# Side-chain swaps in a two-helix minibinder against FliS

The target is the flagellar protein FliS from Bacillales: MAIINPYQTYQQNSVMTASPQELTLMLYSGSVKFIKIAKRAMNDKNFQEKNTNIIKAQNIILELRSTLNSDIDMSTGLEQMYEYMYSRLLEANMKNDLEALEEVETLMTDMRNTWKQAMALARKN

The starting design is a 65-residue minibinder: MSSSSSRSSRIERIERLLDALRVIIERLAERIADGNATPEIIAQFIILRRSYRKLKRRLERLRRR

The predicted pose of the binder on its target:
């Protein structure tokens, strides 16, 4: 019953050319973008823009958690990292803690770059 | 001391995270060694190892303050 898979239908209707791995890369990239905007906003004391962009990054982390597969060993490790980053973003927003934003930016940037390299190698074989 | 208590809570959270990551990294390494590695598994192994190192450096900084 290949046609009744809701994930397959969602993929066809929402992102027809993007693989799940490419979607994950796009989510990492979006999260980094919003964190960078939030850092600038925090430095400029534009707290409304900071709040908006921290929430956008947190929503991307929730989406990343929803993309985890049923391989318990892999899913558990990334899920714990995502939970940590989500919590640090919450603390950054509540306390205007620039260092917490920079920590999450660094972690997420490394995840993006590593994921990109791994996907490139997998496409070659 | 509220500042000291808050830092202590962060230290404990990072310590628990590092302990969990170490176990998961070891299991991923075993899967790779057994030839049961997809590119996705290898990517996550590398991600988690790099995250572990960064969090460990963060922990060291928190302990000094």
């Amino acid at each position: 019953m290949a046609i009744i898979n809701p994930y397959q239908t969602y993929q066809q209707n929402s992102v027809m050319t993007a693989s799940p791995q490419e979607l994950t890369l796009m989510l990492y990239s979006g999260s980094v973008k919003f964190i960078k905007i939030a850092k600038r906003a925090m430095n400029d004391k534009n707290f409304q823009e900071k709040n908006t962009n921290i929430i956008k990054a947190q929503n991307i982390i929730l989406e990343l958690r929803s993309t985890l597969n049923s391989d318990i060993d892999m899913s558990t490790g990334l899920e714990q990292m995502y939970e940590y980053m989500y919590s640090r973003l919450l603390e950054a927003n509540m306390k205007n803690d620039l260092e917490a934003l920079e920590e999450v930016e660094t972690l997420m940037t490394d995840m993006r770059n590593t994921w990109k390299q791994a996907m490139a190698l997998a496409r070659k074989n | 001391m509220s500042s000291s208590s808050s830092r202590s809570s962060r230290i404990e959270r990072i310590e628990r995270l590092l302990d969990a990551l170490r176990v998961i990294i070891e299991r991923l390494a075993e899967r790779i060694a057994d030839g049961n590695a997809t590119p996705e598994i290898i990517a996550q192994f590398i991600i988690l190892r790099r995250s572990y190192r960064k969090l460990k450096r963060r922990l060291e900084r928190l302990r000094r303050r």

The site has two sides. Binder helix 1 follows the FliS stretch from Asp71 to Glu91, passing Gly77, Gln80, Met81 and Tyr84. Binder helix 2 covers a largely hydrophobic surface formed by target Met74, Leu78, Met81, Met111 and Trp115, then reaches toward the acidic Glu99, Glu103 and Asp110.

All structures and binding outcomes here are predicted, not measured. Each mutant is built on the current lead, meaning the best design so far, and compared with it.

## R27K

Judged against the starting design, R27K has a predicted hold on FliS that is neither firmer nor looser. Arg27, on binder helix 1, lies against target Asp73 and forms a salt bridge with it. Lysine keeps the bridge, so either positive side chain seems adequate. The swap is not carried forward.

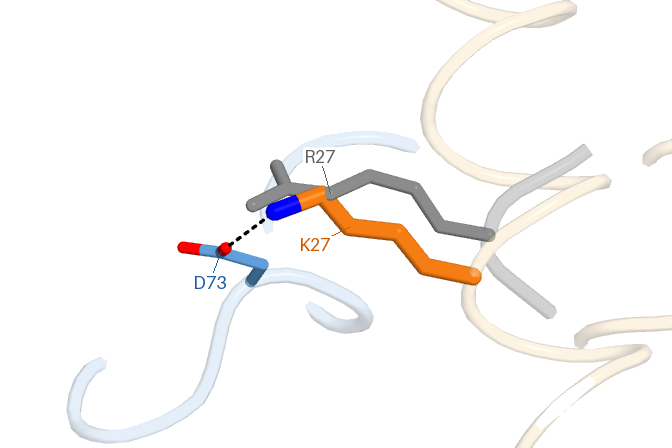
R27K beside target Asp73, with the old side chain in gray, the new one in orange and the target in blue. Dashes in these pictures mark polar contacts in a single prediction; the text counts only contacts that most of the models share.

## L17G/L21V

With L17G/L21V, predicted binding is diminished. On helix 1, Leu17 rests against target Gln80 and Tyr84, and Leu21 against Met81. The mutant cannot be placed reliably, so its contacts are unknown. Both swaps remove hydrophobic surface and glycine tends to weaken helices, so either could be responsible. The lead stands.

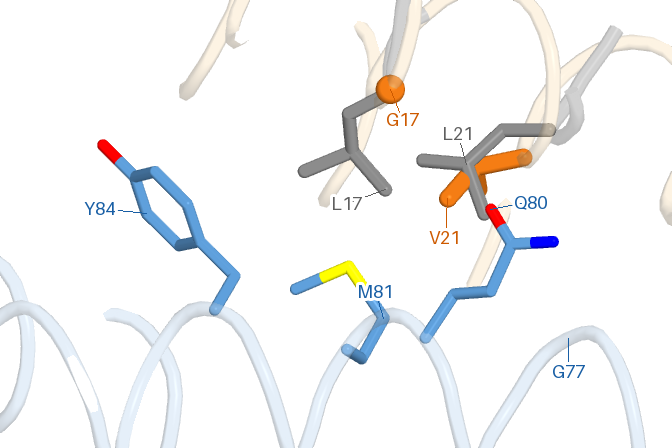
L17G/L21V laid onto the earlier design's pose, near target Gly77, Gln80, Met81 and Tyr84.

## I24L

For I24L, the predicted outcome is a loss of affinity. Ile24, on helix 1, sits over target Thr76 and Gly77, and the leucine version finds no dependable binding position. Glycine lets a neighboring helix approach closely, so shape may matter more here than hydrophobicity. The lead keeps isoleucine.

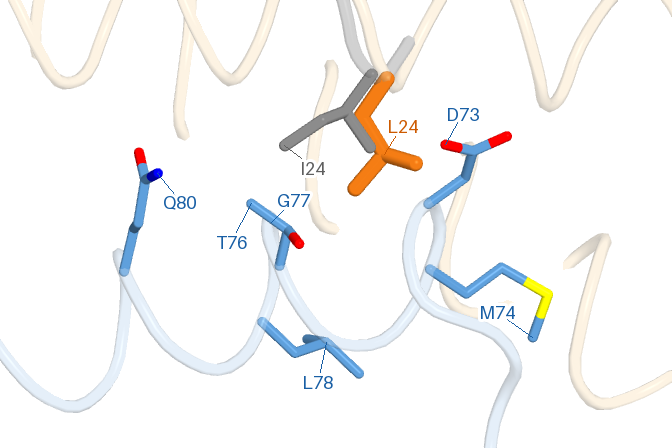
I24L among target Asp73, Thr76, Gly77 and Gln80.

## A20K

Compared with the current lead, A20K has a firmer predicted hold. This helix 1 position contacts target Gln80 both before and after the swap. Lysine's longer chain may cover more of the glutamine, and its charge may suit the generally acidic site, but no new partner explains the gain. A20K is carried forward.

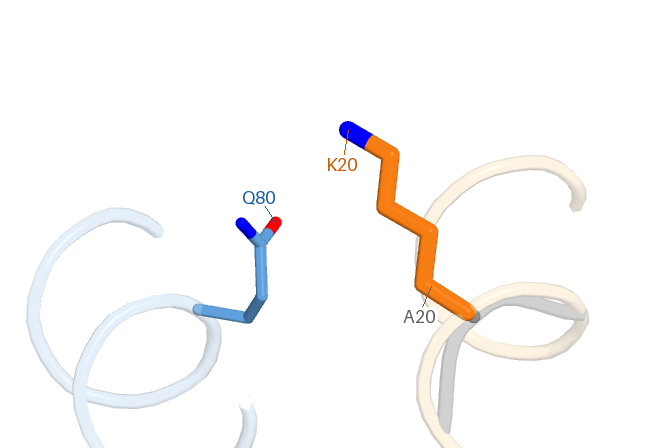
A20K next to target Gln80.

## L17P

L17P leaves predicted binding greatly diminished. Binder Leu17 contacts target Gln80 and Tyr84, whereas the proline mutant gives no trustworthy complex. Proline lacks the backbone NH needed for helical hydrogen bonding, so it probably distorts helix 1 as well as giving up leucine's packing. It is dropped.

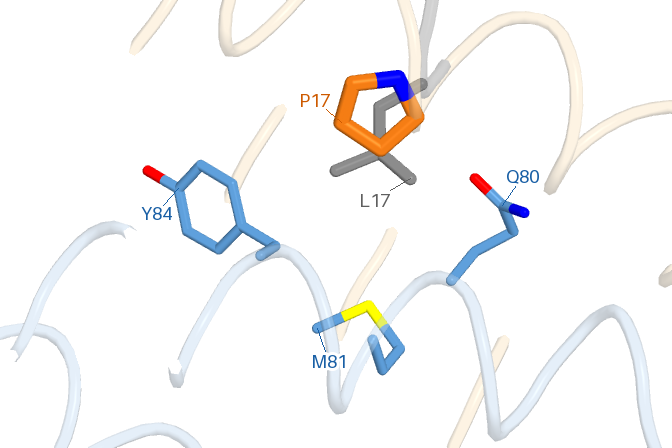
L17P near target Gln80, Met81 and Tyr84.

## R27K/S51T

The prediction for R27K/S51T is a large loss of affinity. In the lead, Arg27 pairs with target Asp73, and Ser51 on helix 2 sits against target Met81. The mutant's placement is uncertain. R27K alone is neutral in the starting design, which points suspicion at S51T: threonine's extra methyl may crowd a tight spot. Neither swap is kept.

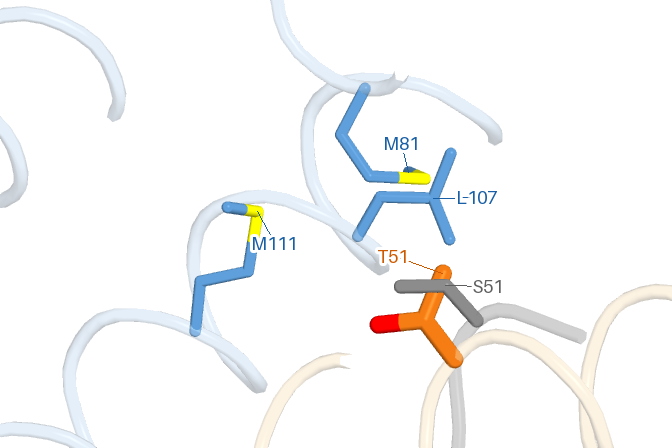
S51T with target Met81, Leu107 and Met111.

## L17Y/R31F

Against the current lead, the modelled hold of L17Y/R31F is far looser. Binder Leu17 lies on target Gln80 and Tyr84, while Arg31, late in helix 1, only grazes target Ile72. No reliable arrangement emerges afterward. Tyrosine may be too bulky, and phenylalanine removes a positive charge near target Asp71 and Asp73, but the effects cannot be separated. The lead is unchanged.

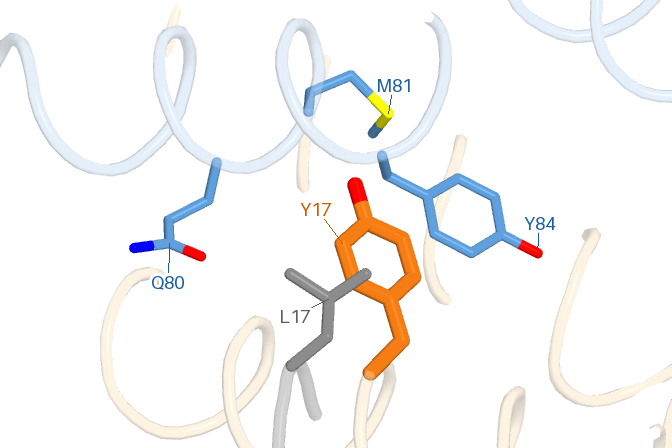
L17Y beside target Gln80, Met81 and Tyr84.

## K54F/R58K

With K54F/R58K, predicted binding is greatly enhanced. On helix 2, Lys54 runs along target Thr106 and Leu107 and forms a salt bridge with Asp110. Phenylalanine gives up that bridge and lies against Glu103, Thr106 and Leu107, suggesting that this patch rewards nonpolar coverage despite the surrounding acids.

Binder Arg58 pairs with target Glu99 but sits near the like-charged target Arg88. Lysine bridges to Glu99 and Glu103 without that close approach. Either swap could drive the gain, which comes even though binder Arg27 loses its bridge to Asp73. Both join the lead.

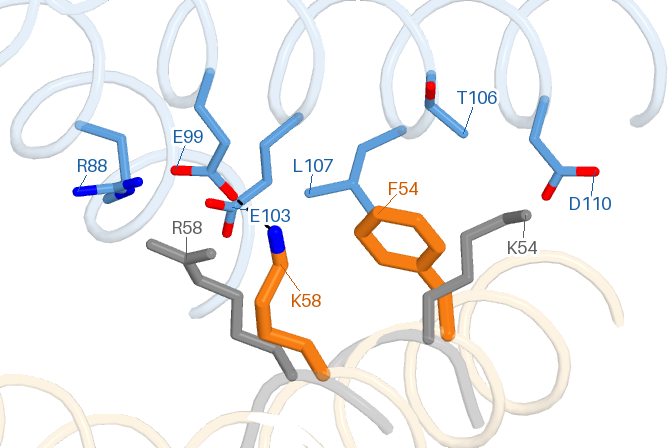
K54F/R58K with target Arg88, Glu99, Glu103, Thr106, Leu107 and Asp110.

## Q44N/F54R/K58A

For Q44N/F54R/K58A, a large loss of affinity is predicted. Binder Asn44 keeps glutamine's contacts with target Met74 and Leu78. Further along helix 2, Arg54 replaces the ring and restores the bridge to target Asp110, while Ala58 loses the bridges to Glu99 and Glu103.

Those last two swaps are the likelier causes, and new helix 1 contacts with target Arg88 and Asp73 do not compensate. The lead stands.

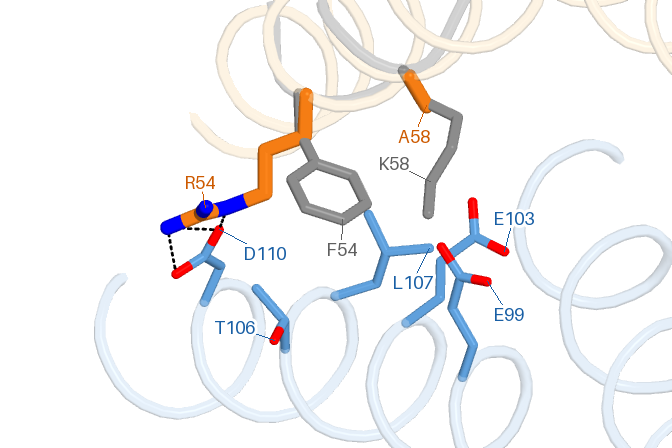
F54R/K58A near target Glu99, Glu103, Thr106, Leu107 and Asp110.

## R10N/L21H/S51M

Next to the current lead, R10N/L21H/S51M has a far looser predicted grip. Binder Arg10 bridges to target Glu103, though close to Arg88, and binder Leu21 and Ser51 meet target Met81 from different helices. The mutant has no convincing docked position. A polar histidine and a larger methionine plausibly disturb the fit around Met81, and the lost charge may contribute. All are dropped.

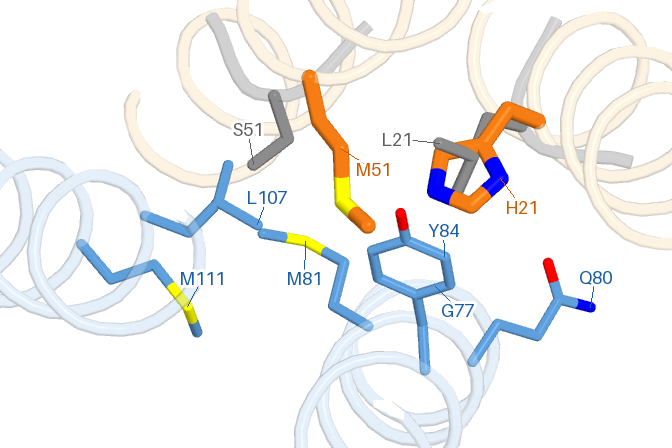
L21H/S51M among target Gly77, Met81, Tyr84, Leu107 and Met111.

## L17V/I24S/Q44I

L17V/I24S/Q44I shows enhanced binding in the prediction. On helix 2, Ile44 retains glutamine's contacts with target Met74 and Leu78 and adds Trp115, putting a nonpolar side chain in nonpolar surroundings. On helix 1, Ser24 trades isoleucine's packing for a hydrogen bond to the backbone of target Gly77. Val17 only brushes target Met81 and Tyr84, so leucine's fuller contact appears dispensable in this combination.

Binder Leu48 also gains target Leu78 and binder Arg27 regains its Asp73 bridge, although binder Arg13 now sits near target Arg88. No single swap can take the credit, and all three are carried forward.

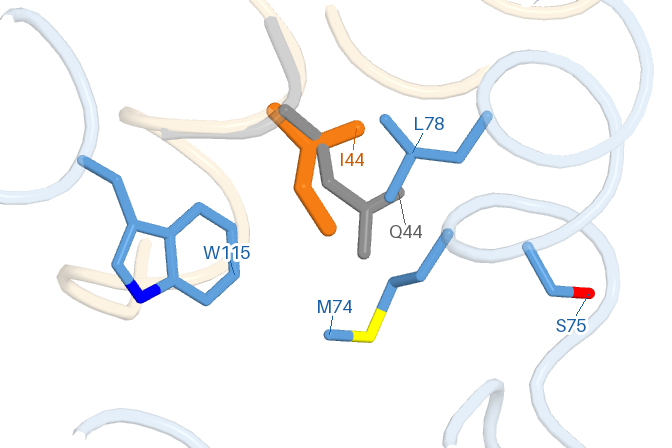
Q44I with target Met74, Ser75, Leu78 and Trp115.

## F54L

The expected result of F54L is a loss of affinity. Binder Phe54 spans target Glu103, Thr106 and Leu107, while leucine reaches only Leu107. This single swap suggests that the ring's broad surface matters beyond simply being hydrophobic. Phenylalanine stays.

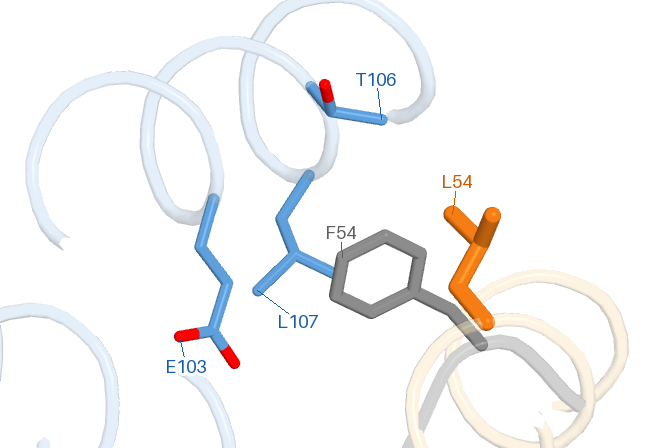
F54L beside target Glu103, Thr106 and Leu107.

## E40N/A43M

Judged against the current lead, E40N/A43M has a looser computed hold. Early in helix 2, Glu40 hydrogen-bonds to target Gln21 and leans on Trp115, whereas asparagine only skims Gln21 and Met74. Binder Met43 keeps alanine's Trp115 contact and adds target Ala118.

Elsewhere, binder Pro39 leaves target Ala122 and the Arg27 bridge to target Asp73 disappears. The missing hydrogen bond, a shift caused by methionine's bulk, or both could explain the loss. Neither swap is kept.

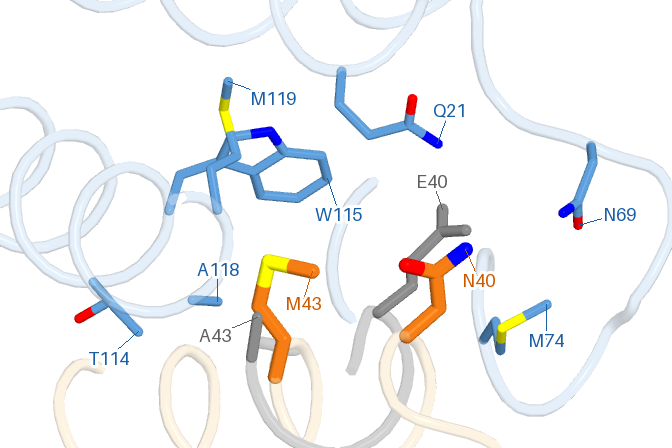
E40N/A43M near target Gln21, Met74, Trp115 and Ala118.

## S6E/E40D/Y52H

With S6E/E40D/Y52H, predicted binding is preserved. Binder Asp40 keeps the hydrogen bond to target Gln21 and the Trp115 contact, so a shorter acid seems sufficient. On helix 1, position 6 goes from no steady contact to a glancing one with target Lys95. Position 52 on helix 2 has no regular target partner either way. The lead is unchanged.

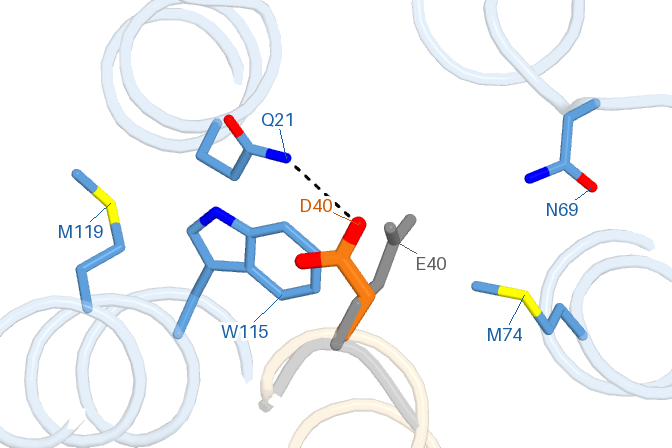
E40D with target Gln21, Met74 and Trp115.

## L48R/R65F

For L48R/R65F, the predicted outcome is a large loss of affinity. Leu48 on helix 2 nestles against target Gly77 and Leu78, while the binder's terminal Arg65 makes no lasting contact. The mutant cannot be positioned with confidence. L48R is the likelier cause, since it puts a long, charged side chain into a close nonpolar contact. Both swaps are dropped.

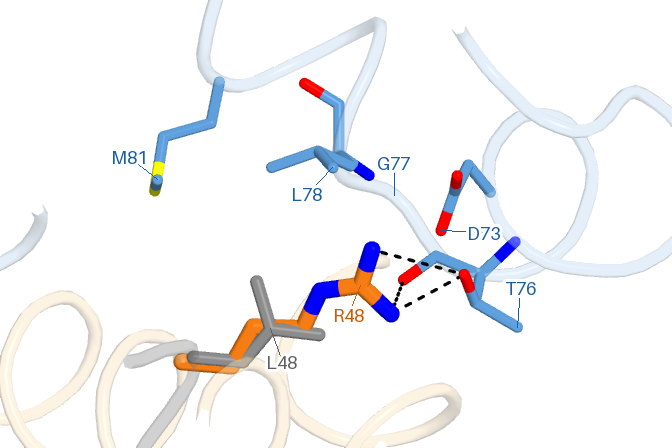
L48R among target Gly77, Leu78 and Met81.

## R10K

Relative to the current lead, R10K is predicted to hold FliS about equally well. Arg10 on helix 1 has no steady partner in this lead, and lysine comes near the positive target Arg88. Binder Lys58 gains a hydrogen bond to target Tyr84 but loses its Glu99 bridge, and binder Glu40 loses its bond to Gln21. These shifts seem to have little net effect, and Arg10 stays.

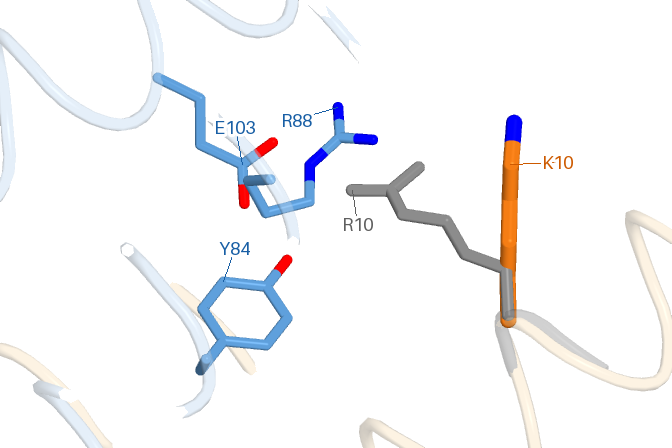
R10K near target Tyr84, Arg88 and Glu103.

## R10H/R13Y/V17E

R10H/R13Y/V17E leaves modelled binding diminished. On helix 1, position 10 remains without a steady partner. Arg13 hydrogen-bonds to target Ser87 and bridges to Glu91, and tyrosine exchanges these for contact with Tyr84. Glu17 replaces valine's light contacts with hydrogen bonds to target Gln80.

Meanwhile, binder Leu21 shifts from target Gly77 toward Gln80, and binder Ser24 and Glu40 lose their hydrogen bonds. The new interactions apparently fail to repay those lost, so the lead stands.

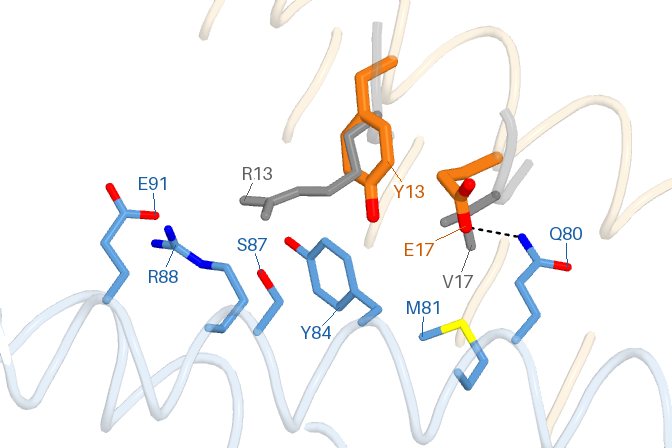
R13Y/V17E with target Gln80, Tyr84, Ser87, Arg88 and Glu91.

## I14T/I47L/K58R

I14T/I47L/K58R is predicted to lose affinity. Thr14 on helix 1 gives up a faint contact with target Tyr84. On helix 2, Leu47 keeps target Met111 and Thr114 and adds Leu78. Arg58 retains the bridge to target Glu103 but loses Glu99 and again approaches Arg88, and binder Arg27 loses its Asp73 bridge. This fits a preference for lysine at 58, though no mutant isolates it. None of these swaps is kept.

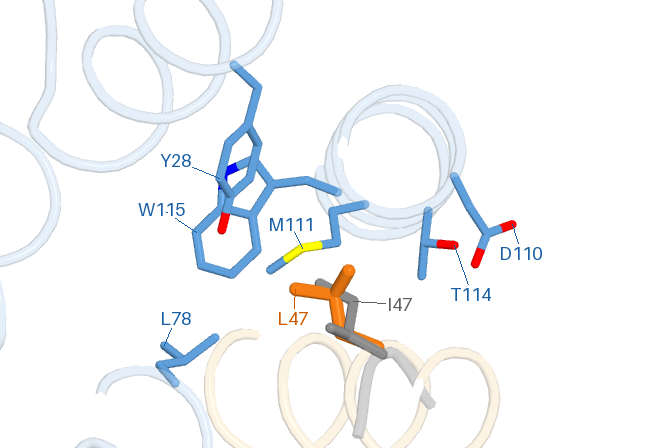
I47L among target Tyr28, Leu78, Met111, Thr114 and Trp115.

## The final design: L17V/A20K/I24S/Q44I/K54F/R58K

The best design overall, with a confidently modelled interface and far better predicted binding than the start, is: MSSSSSRSSRIERIERVLDKLRVSIERLAERIADGNATPEIIAIFIILRRSYRFLKRKLERLRRR

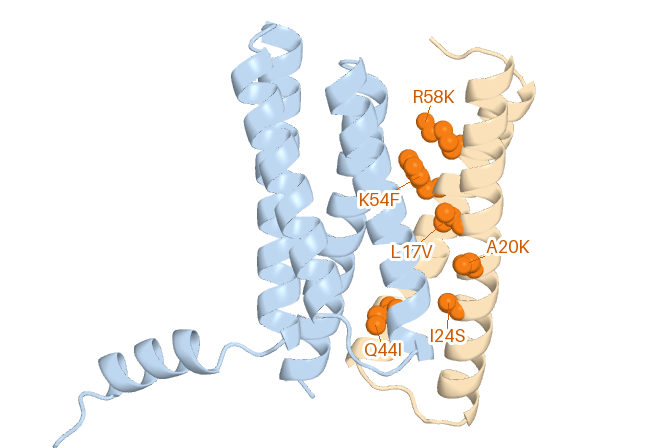
The whole final complex, with FliS in pale blue, the binder in pale orange and side chains that differ from the start as orange spheres.

## What FliS wants from a binder

The predictions favor a nonpolar center, with binder Leu21, Ile44, Ile47, Leu48 and Leu55 covering target Met74, Gly77, Leu78, Met81, Met111 and Trp115. Where the helices come close, they favor small residues: Ser24 by target Gly77 and Ser51 by target Met81. The evidence for these choices comes mostly from contacts and combined swaps.

Single swaps support binder Phe54 over leucine on the target's Thr106 and Leu107 patch, and binder Lys20 over alanine beside target Gln80. Around the edge, the favored design pairs its Lys58 with target Glu99 and Glu103, Arg13 with target Glu91, a positive residue at 27 with target Asp73, and an acid at 40 with target Gln21.

The predictions argue against proline within helix 1 and leucine at binder position 24. More tentatively, they disfavor charge at 48, a polar residue at 21, added bulk at 51, and glycine or a large ring at 17. At 54, they give no reason to trade the aromatic ring for a salt bridge.